# Mutating an antibody Fv against a Clostridium cation transporter

Target, a cation transporter from Clostridium: MKSVLRVGNICSVNDVNKVRNVVSQNEGVVACYINKENKIVEIIYDNYLLKLDDIIESIESLGYFIE

Starting Fv, numbered sequentially along each chain: VH: QVQLVQSGAEVKKPGSSVKVSCKASGGSISKNRASWVRQAPGQGLEWMGWIVGLVDIINYAQKFQGRVIITADESSNTAYMELNSLKSEDTAVYYCAKDELLRDGPGQPYKYIPFGIWGQGTMVTVSS VL: DIVLTQTPLSLPVSLGDQASISCRSSQSLLDSYGRTRLHWYLQKPGQSPKLLIYKVSDRASGVPDRFSGSGSGTDFTLKISRVEAEDLGVYFCSQDYDQRVFTFGAGTKLELK

Modelled complex:
């Protein structure tokens, strides 16, 4: 499963690292690609183990906004 | 298991400022949103703002923008709310509340729990 | 800001009654990802608020199953199947639809007749 999110308040490399880490903590995430410049987060995951909502909530728990 | 303990009651004069503390134990104050909510006597709940200290992301309610300063200190595991230019209308109990990111067990998805933990409240009285 | 209107503001009951509390939002709380961020809190006399229900229908840890939440869009309901003395207090609905701003309903006081 591939999902694409826009995270409006990613500004720095530190933000990229924090978002990648919190996404990757969920079992079932295969890959997480982040483009800091356009604020796009691409996630490849096993949708039998993990729903998109779980990934979104992990990102939001750090104070990042999903647009 | 996670607890929030707030500083004691304060009596203030109009025009002064107050700074209320909220110390966490059994969990981090900085990893998730730490919010401040107030309740005037006999009234409902009014959200003031939140901070995620780990990433320095802050959001204030528009009503309090310019008067409220919310901070978090990771080393002391404490959040603070400072309210400036106090008026009698600011007499209220001030609560801190914390979100949680929890899972039911290994391999389970994390769940985001809004305002899952509340402090005991701090009475601030503003009177001449 | 999104306004939450609770009805009734006061709900007198006898122990064992079913209670039903309404929360209406000034706009739909259904987001583009199919999520609805509407929550319920109970404040017992002399205590801090406590999370009861989150995301419409999910019970917080330790909350008895006599509490249930339902609704969609703009209309939400909290039900208590059989009121017990420990359930008395003020119930608040709350929303954080955009994850930036919280608002609360005015509260519903559940009290003995």
């Amino acid at each position: 499963m591939k999902s694409v999110l826009r995270v409006g308040n990613i500004c720095s490399v530190n933000d990229v690292n924090k978002v990648r880490n919190v996404v990757s903590q969920n079992e079932g995430v295969v890959a997480c690609y982040i483009n800091k410049e356009n604020k796009i987060v691409e996630i490849i995951y096993d949708n039998y183990l993990l729903k998109l909502d779980d990934i979104i909530e992990s990102i939001e728990s750090l104070g990042y906004f999903i647009e | 298991q996670v607890q929030l303990v707030q500083s004691g009651a304060e009596v203030k004069k109009p025009g002064s400022s107050v700074k209320v503390s909220c110390k966490a134990s059994g969990g981090s104050i900085s990893k998730n949103r730490a919010s401040w909510v107030r309740q005037a006597p006999g009234q409902g709940l009014e959200w003031m703002g939140w901070i995620v200290g780990l990433v320095d992301i802050i959001n204030y309610a528009q009503k309090f923008q310019g008067r409220v300063i919310i901070t978090a200190d990771e080393s002391s595991n404490t959040a603070y709310m400072e309210l400036n230019s106090l008026k009698s209308e600011d007499t209220a109990v001030y609560y801190c509340a914390k979100d949680e990111l929890l899972r039911d067990g290994p391999g389970q998805p994390y769940k985001y729990i809004p305002f899952g933990i509340w402090g005991q409240g701090t009475m601030v009285t503003v009177s001449s | 800001d999104i306004v939450l209107t609770q009805t009734p503001l006061s709900l007198p009951v006898s122990l064992g009654d079913q209670a039903s509390i309404s929360c209406r939002s000034s706009q739909s709380l259904l987001d583009s990802y199919g999520r609805t961020r509407l929550h319920w809190y109970l404040q017992k006399p002399g205590q801090s608020p406590k999370l009861l229900i989150y995301k419409v229908s999910d019970r917080a840890s330790g909350v008895p199953d006599r509490f249930s939440g339902s609704g969609s869009g703009t209309d939400f309901t909290l039900k208590i199947s059989r009121v017990e003395a420990e359930d008395l207090g003020v119930y608040f609905c709350s929303q954080d639809y955009d994850q930036r701003v919280f608002t609360f309903g005015a509260g519903t006081k559940l009290e003995l007749k």

All structures and binding effects here are computed rather than measured, and could be mistaken.

## Heavy L101K, light K55N

Is heavy L101K with light K55N predicted to bind better, worse or equally well? Worse, so the starting design remains the template.

Heavy L101 rests against target S61, and light K55 forms a salt bridge with target E57. The variant cannot be placed reliably, but losing a hydrophobic contact and a charge pair is a plausible cost.

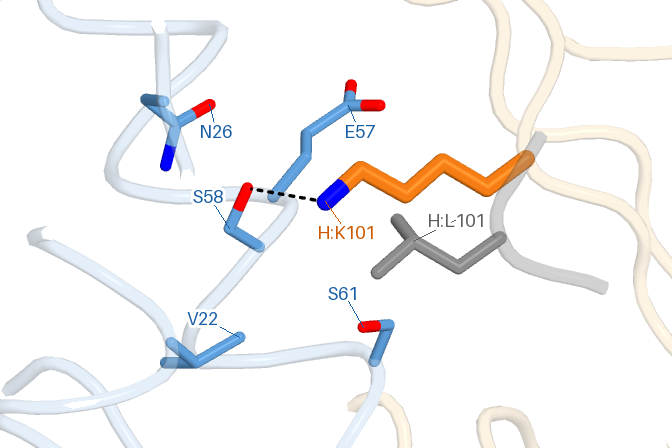
Heavy L101K near target E57, S58 and S61, with the old side chain gray, the new one orange and target residues blue. These views use one predicted model apiece and draw its polar contacts as dashes; the text follows the consensus of the predictions, so the two can differ.

## Heavy K31D, light V101A

Predicted gain, loss or no change from heavy K31D with light V101A? Gain, and both enter the template.

Heavy 31 only grazes target S61 and L62, and light 101 has no lasting contact, before or after. The benefit may be indirect: heavy K111 gains a salt bridge to target D54, while light R35 and Q99 reach target I56 and F65, respectively.

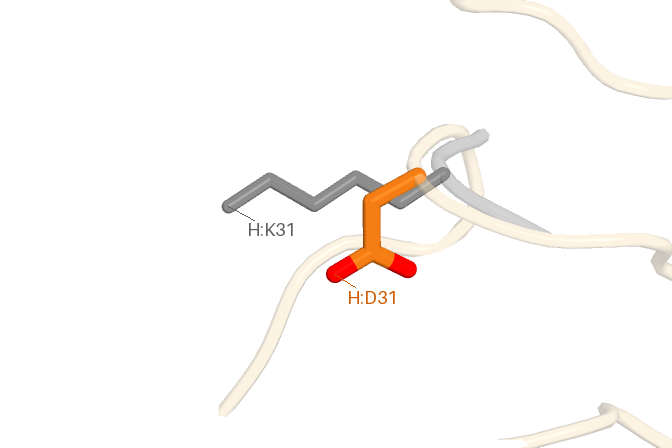
Heavy K31D, with no target residue close enough to draw.

## Heavy N32S/V55L

Is the target expected to be bound less tightly after heavy N32S/V55L? Yes, far less tightly.

The shorter serine touches target S61 but loses asparagine's hydrogen bonds to it. Leucine adds target L62 to valine's contacts with K18 and Y64. Elsewhere, heavy P109 and K111 let go of target D54. The lost polar bonds may outweigh the extra packing.

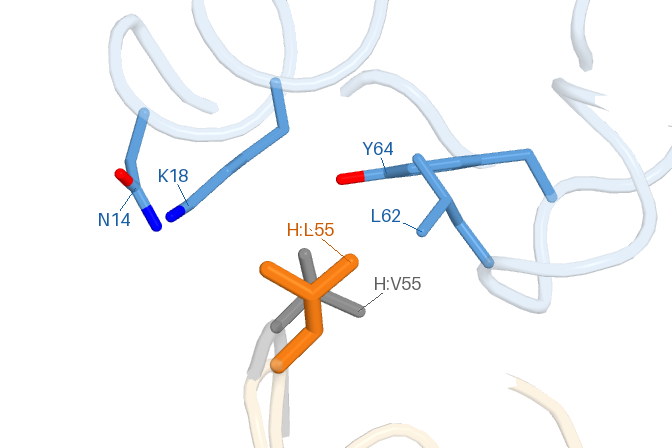
Heavy V55L among target N14, K18, L62 and Y64.

## Heavy V55D, light R100Q

A quick check on heavy V55D with light R100Q: predicted gain, loss or wash? A large loss.

Aspartate gives up valine's packing against target K18 and Y64, perhaps because a charge is costly to bury there, even near a lysine. Light 100 still touches target F65 as glutamine, though its positive charge is gone.

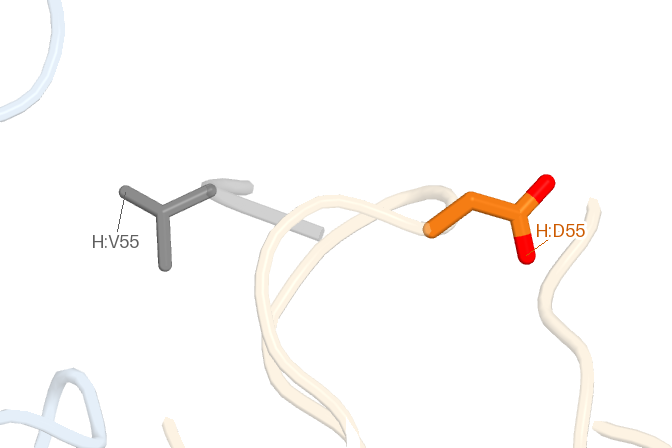
Heavy V55D, with the old binder laid onto the new pose and no target residue close enough to draw.

## Heavy L54F, light K55W

Heavy L54F with light K55W: keep or toss? Toss; predicted binding worsens sharply.

Leucine lies against target K18, whereas the bulkier phenylalanine only brushes K18 and N14. Tryptophan still contacts target E57 but replaces the salt bridge with a hydrogen bond, probably a poor trade on this acidic helix.

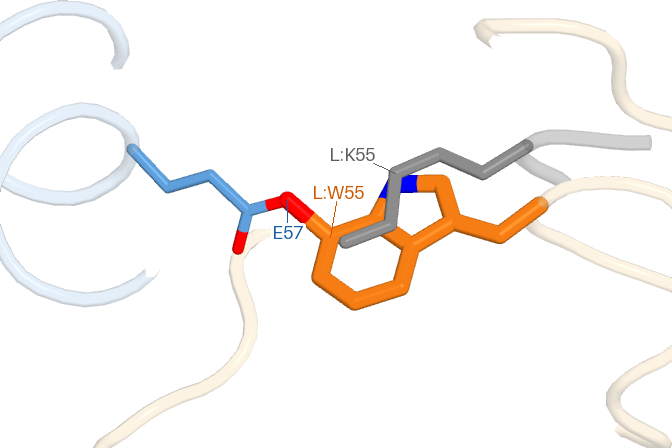
Light K55W beside target E57.

## Heavy R33P/D104L

Does heavy R33P/D104L make a better, worse or equivalent binder? Better, by prediction, and it becomes the template.

Proline settles against target S61, which arginine only skims, and may stiffen its loop. Heavy 104 has no steady contact either way. Heavy Y112 and light Q99 gain hydrogen bonds to target E57 and E60, respectively, although heavy N32 keeps only its bond to the backbone of target S61.

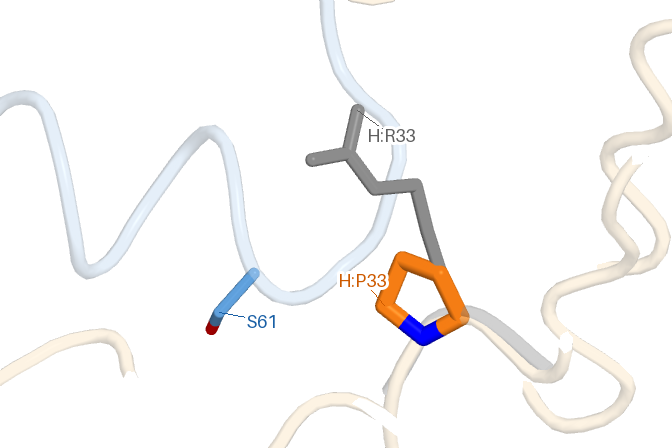
Heavy R33P beside target S61.

## Heavy P109A/Y110F, light K55R

Gain, loss or no change from heavy P109A/Y110F with light K55R? A predicted loss.

Alanine and phenylalanine preserve the contacts with target D54 and Q25. Arginine keeps the salt bridge to target E57 without lysine's packing, and light Q99 loses its bond to the backbone of target E60. Even conservative mutations can apparently disturb the fit, though none is singled out here.

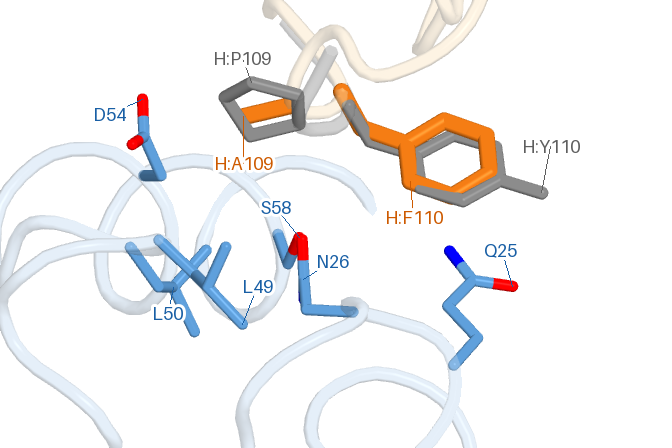
Heavy P109A/Y110F near target Q25, N26, L50 and D54.

## Heavy P33R/V55T

Will modelled binding be looser after heavy P33R/V55T? No, about equally tight, and the template stays.

Threonine keeps valine's contacts with target K18 and Y64, and adds packing and a hydrogen bond at L62. Restored heavy R33 bonds backbone to backbone with target S61, but heavy N32 and L101 lose their holds on that residue. Gains and losses may cancel.

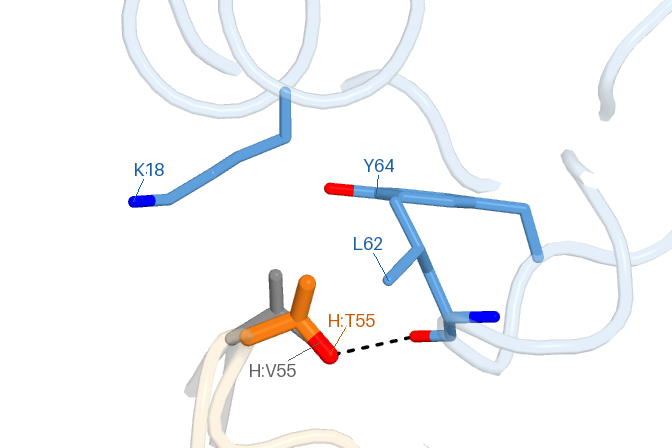
Heavy V55T among target K18, L62 and Y64.

## Heavy N32K/P33L, light R35W

Is heavy N32K/P33L with light R35W a gain, a loss or a wash? A large predicted loss.

In the template, heavy N32 and P33 hold target S61, while light R35 lies along target D53 and I56 and pairs with E60. No dependable pose emerges for the variant, so crowding and a lost charge pair are only possible explanations.

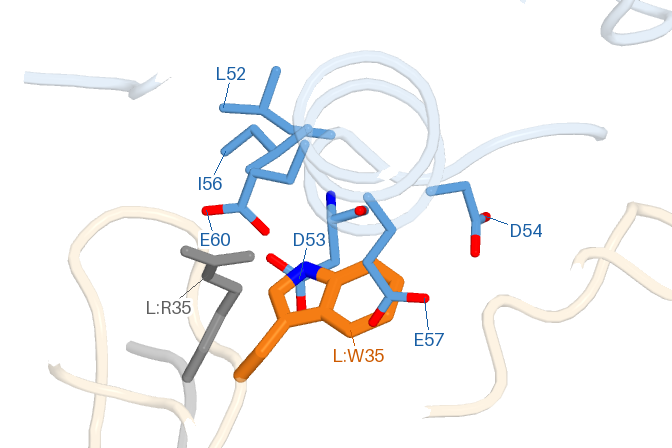
Light R35W laid onto the template's pose, near target D53, I56 and E60.

## Heavy A34V/V55T, light Y97R

Keep or toss heavy A34V/V55T with light Y97R? Keep; predicted binding improves, and all three join the template.

Threonine, similar to valine in shape but polar, again adds packing on target L62 and a hydrogen bond to its backbone. Heavy 34 and light 97 make no steady contact before or after, yet light R100 now pairs with target E60 as light Q99 releases it. Threonine's own share is not isolated.

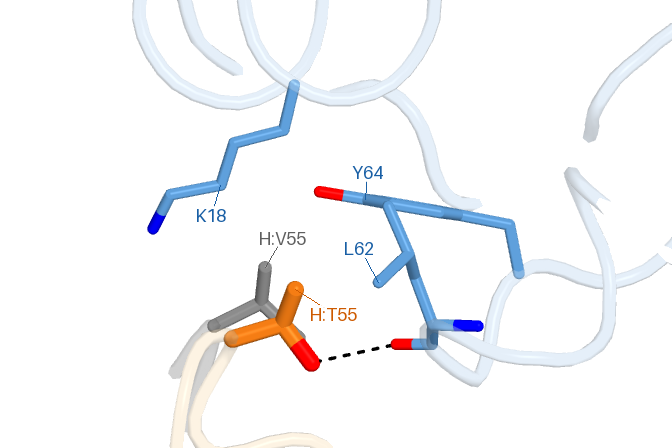
Heavy V55T beside target K18, L62 and Y64.

## Heavy L54S/Y110W, light R35F

How does heavy L54S/Y110W with light R35F rate: better, worse or equivalent? Far worse in predicted binding.

Serine trades packing on target K18 for a backbone hydrogen bond, and tryptophan touches target N26 as well as Q25. Phenylalanine retains the contacts with target D53 and I56 but cannot pair with E60. Light R100 loses its bridge there too, so weakened charge pairing is a likely cause.

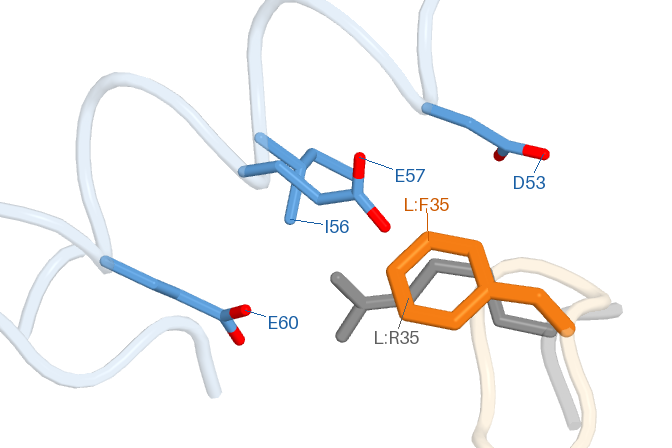
Light R35F near target D53, I56, E57 and E60.

## Heavy G107P/Y110F

Should we expect gain, loss or no change from heavy G107P/Y110F? Loss.

Heavy 107 shifts its glancing contact from target E27 to L49, and heavy 110 moves from target Q25 to N26 and S58. Heavy K111 and Y112 lose their bonds to target D54 and E57, suggesting that rigid proline, the missing hydroxyl or both reshape the loop.

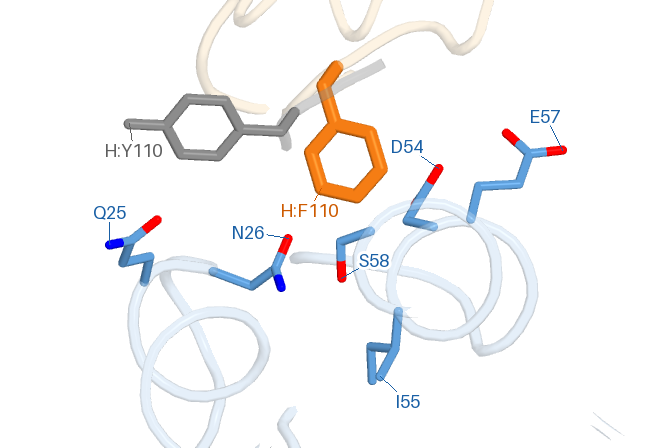
Heavy Y110F near target Q25, N26 and S58.

## Heavy T55V/I57T

Is a weaker hold predicted after heavy T55V/I57T? Yes, much weaker.

Valine forfeits the packing and hydrogen bond at target L62. Heavy I57 covers target G63 and Y64, whereas the smaller threonine scarcely reaches N9 and G63. Both mutations plausibly loosen this patch.

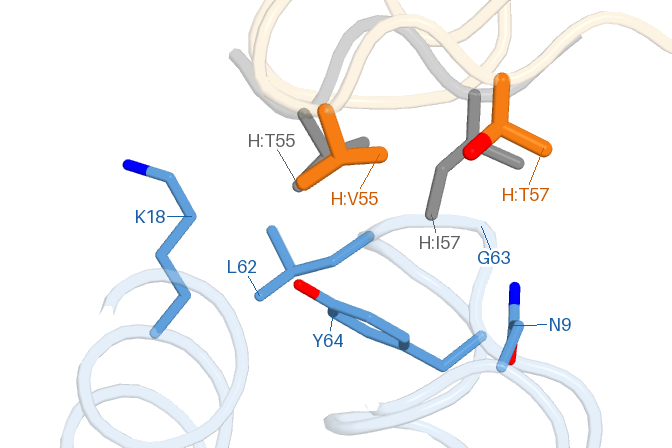
Heavy T55V/I57T near target K18, L62, G63 and Y64.

## Heavy T55I/R103D/Y110I

A quick check on heavy T55I/R103D/Y110I: gain, loss or wash? A large computed loss.

The variant's pose is too uncertain to read. Isoleucine lacks the hydroxyl of heavy T55, which bonds to target L62, and the other mutations replace both residues holding target Q25. Aspartate also brings negative charge toward an acidic surface.

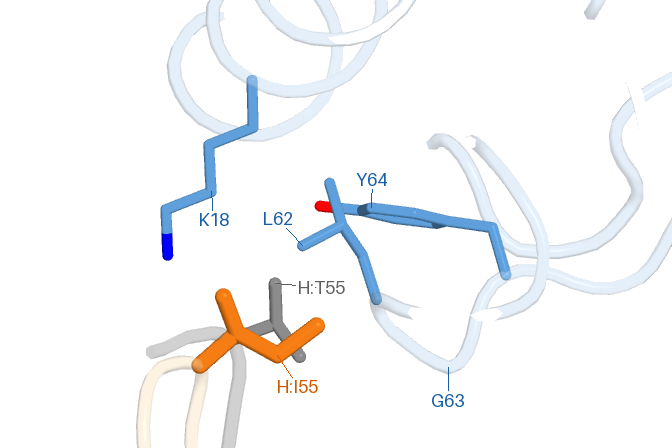
Heavy T55I near target K18, L62, G63 and Y64.

## Heavy I57T/P109F

Heavy I57T/P109F: keep or toss? Toss; predicted binding falls steeply.

Threonine touches target G63 but loses Y64, and phenylalanine meets target L49 instead of proline's partner, D54. Heavy L54 also leaves target K18. Both variants carrying heavy I57T fare badly, which suggests a need for hydrophobic bulk there.

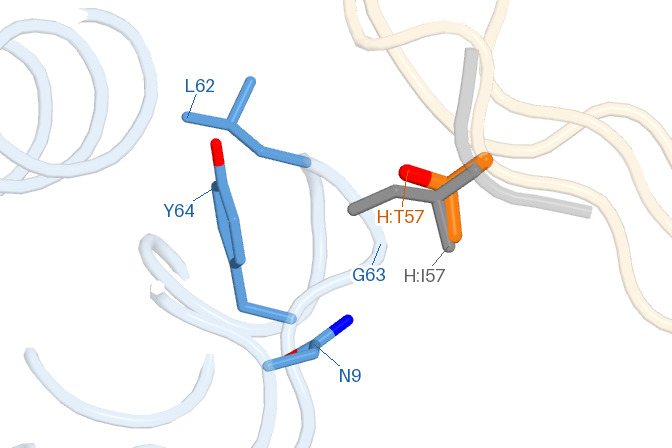
Heavy I57T near target N9, L62, G63 and Y64.

## Heavy P33L, light R100H

Is heavy P33L with light R100H a better, worse or equivalent binder? Worse, by prediction, so the template stands.

Leucine touches target S61 as proline does, but restrains the backbone less. Histidine, mostly neutral, rests on target F65 in place of arginine's salt bridge to E60, a likely cost.

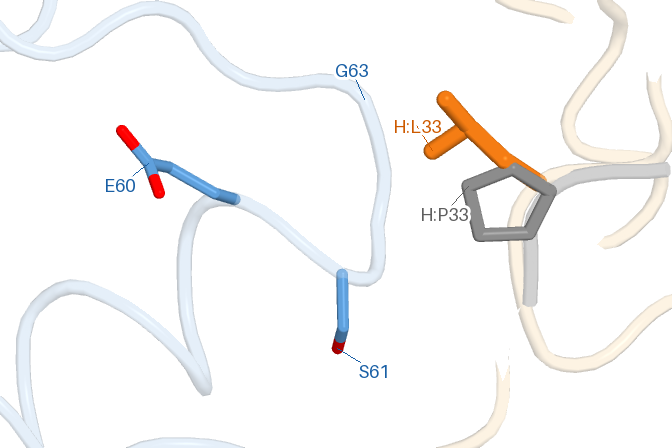
Heavy P33L near target E60, S61 and G63.

## What does this target want from a binder?

The best design carries heavy K31D/R33P/A34V/V55T/D104L and light Y97R/V101A, and is predicted to bind far better than the start.

Its sequence: VH: QVQLVQSGAEVKKPGSSVKVSCKASGGSISDNPVSWVRQAPGQGLEWMGWIVGLTDIINYAQKFQGRVIITADESSNTAYMELNSLKSEDTAVYYCAKDELLRLGPGQPYKYIPFGIWGQGTMVTVSS VL: DIVLTQTPLSLPVSLGDQASISCRSSQSLLDSYGRTRLHWYLQKPGQSPKLLIYKVSDRASGVPDRFSGSGSGTDFTLKISRVEAEDLGVYFCSQDRDQRAFTFGAGTKLELK

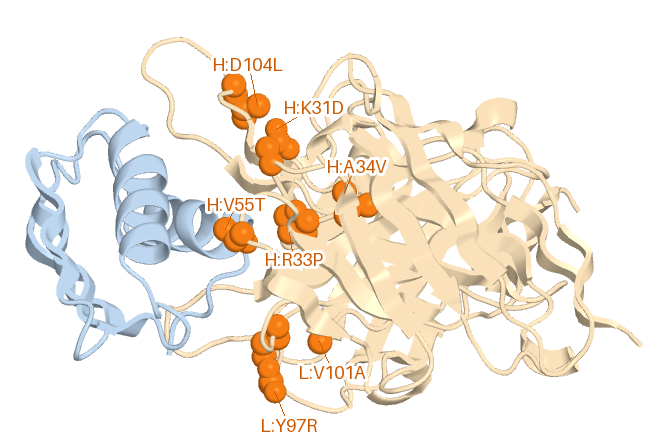
The final complex, with the target pale blue, the binder pale orange and side chains that differ from the start as orange spheres.

The predictions favor positive side chains along the target's acidic helix: heavy K111 at target D54, light K55 at target E57, and light R35, R37 and R100 at target E60. Around target S61, they favor a hydrogen-bonding heavy N32 with packing from heavy P33, L101 and Y112.

On target K18 and L62 through Y64, they favor aliphatic heavy L54 and I57 flanking a small, hydrogen-bonding heavy T55. Heavy R103 and Y110 hold target Q25. Heavy W50 and light Y33 supply aromatic packing, though neither is varied.

The predictions disfavor removing those positive charges, shrinking heavy I57, putting a larger or acidic residue at heavy 55, or replacing heavy N32, P109 or Y110. Every variant combines mutations, so each preference remains an inference.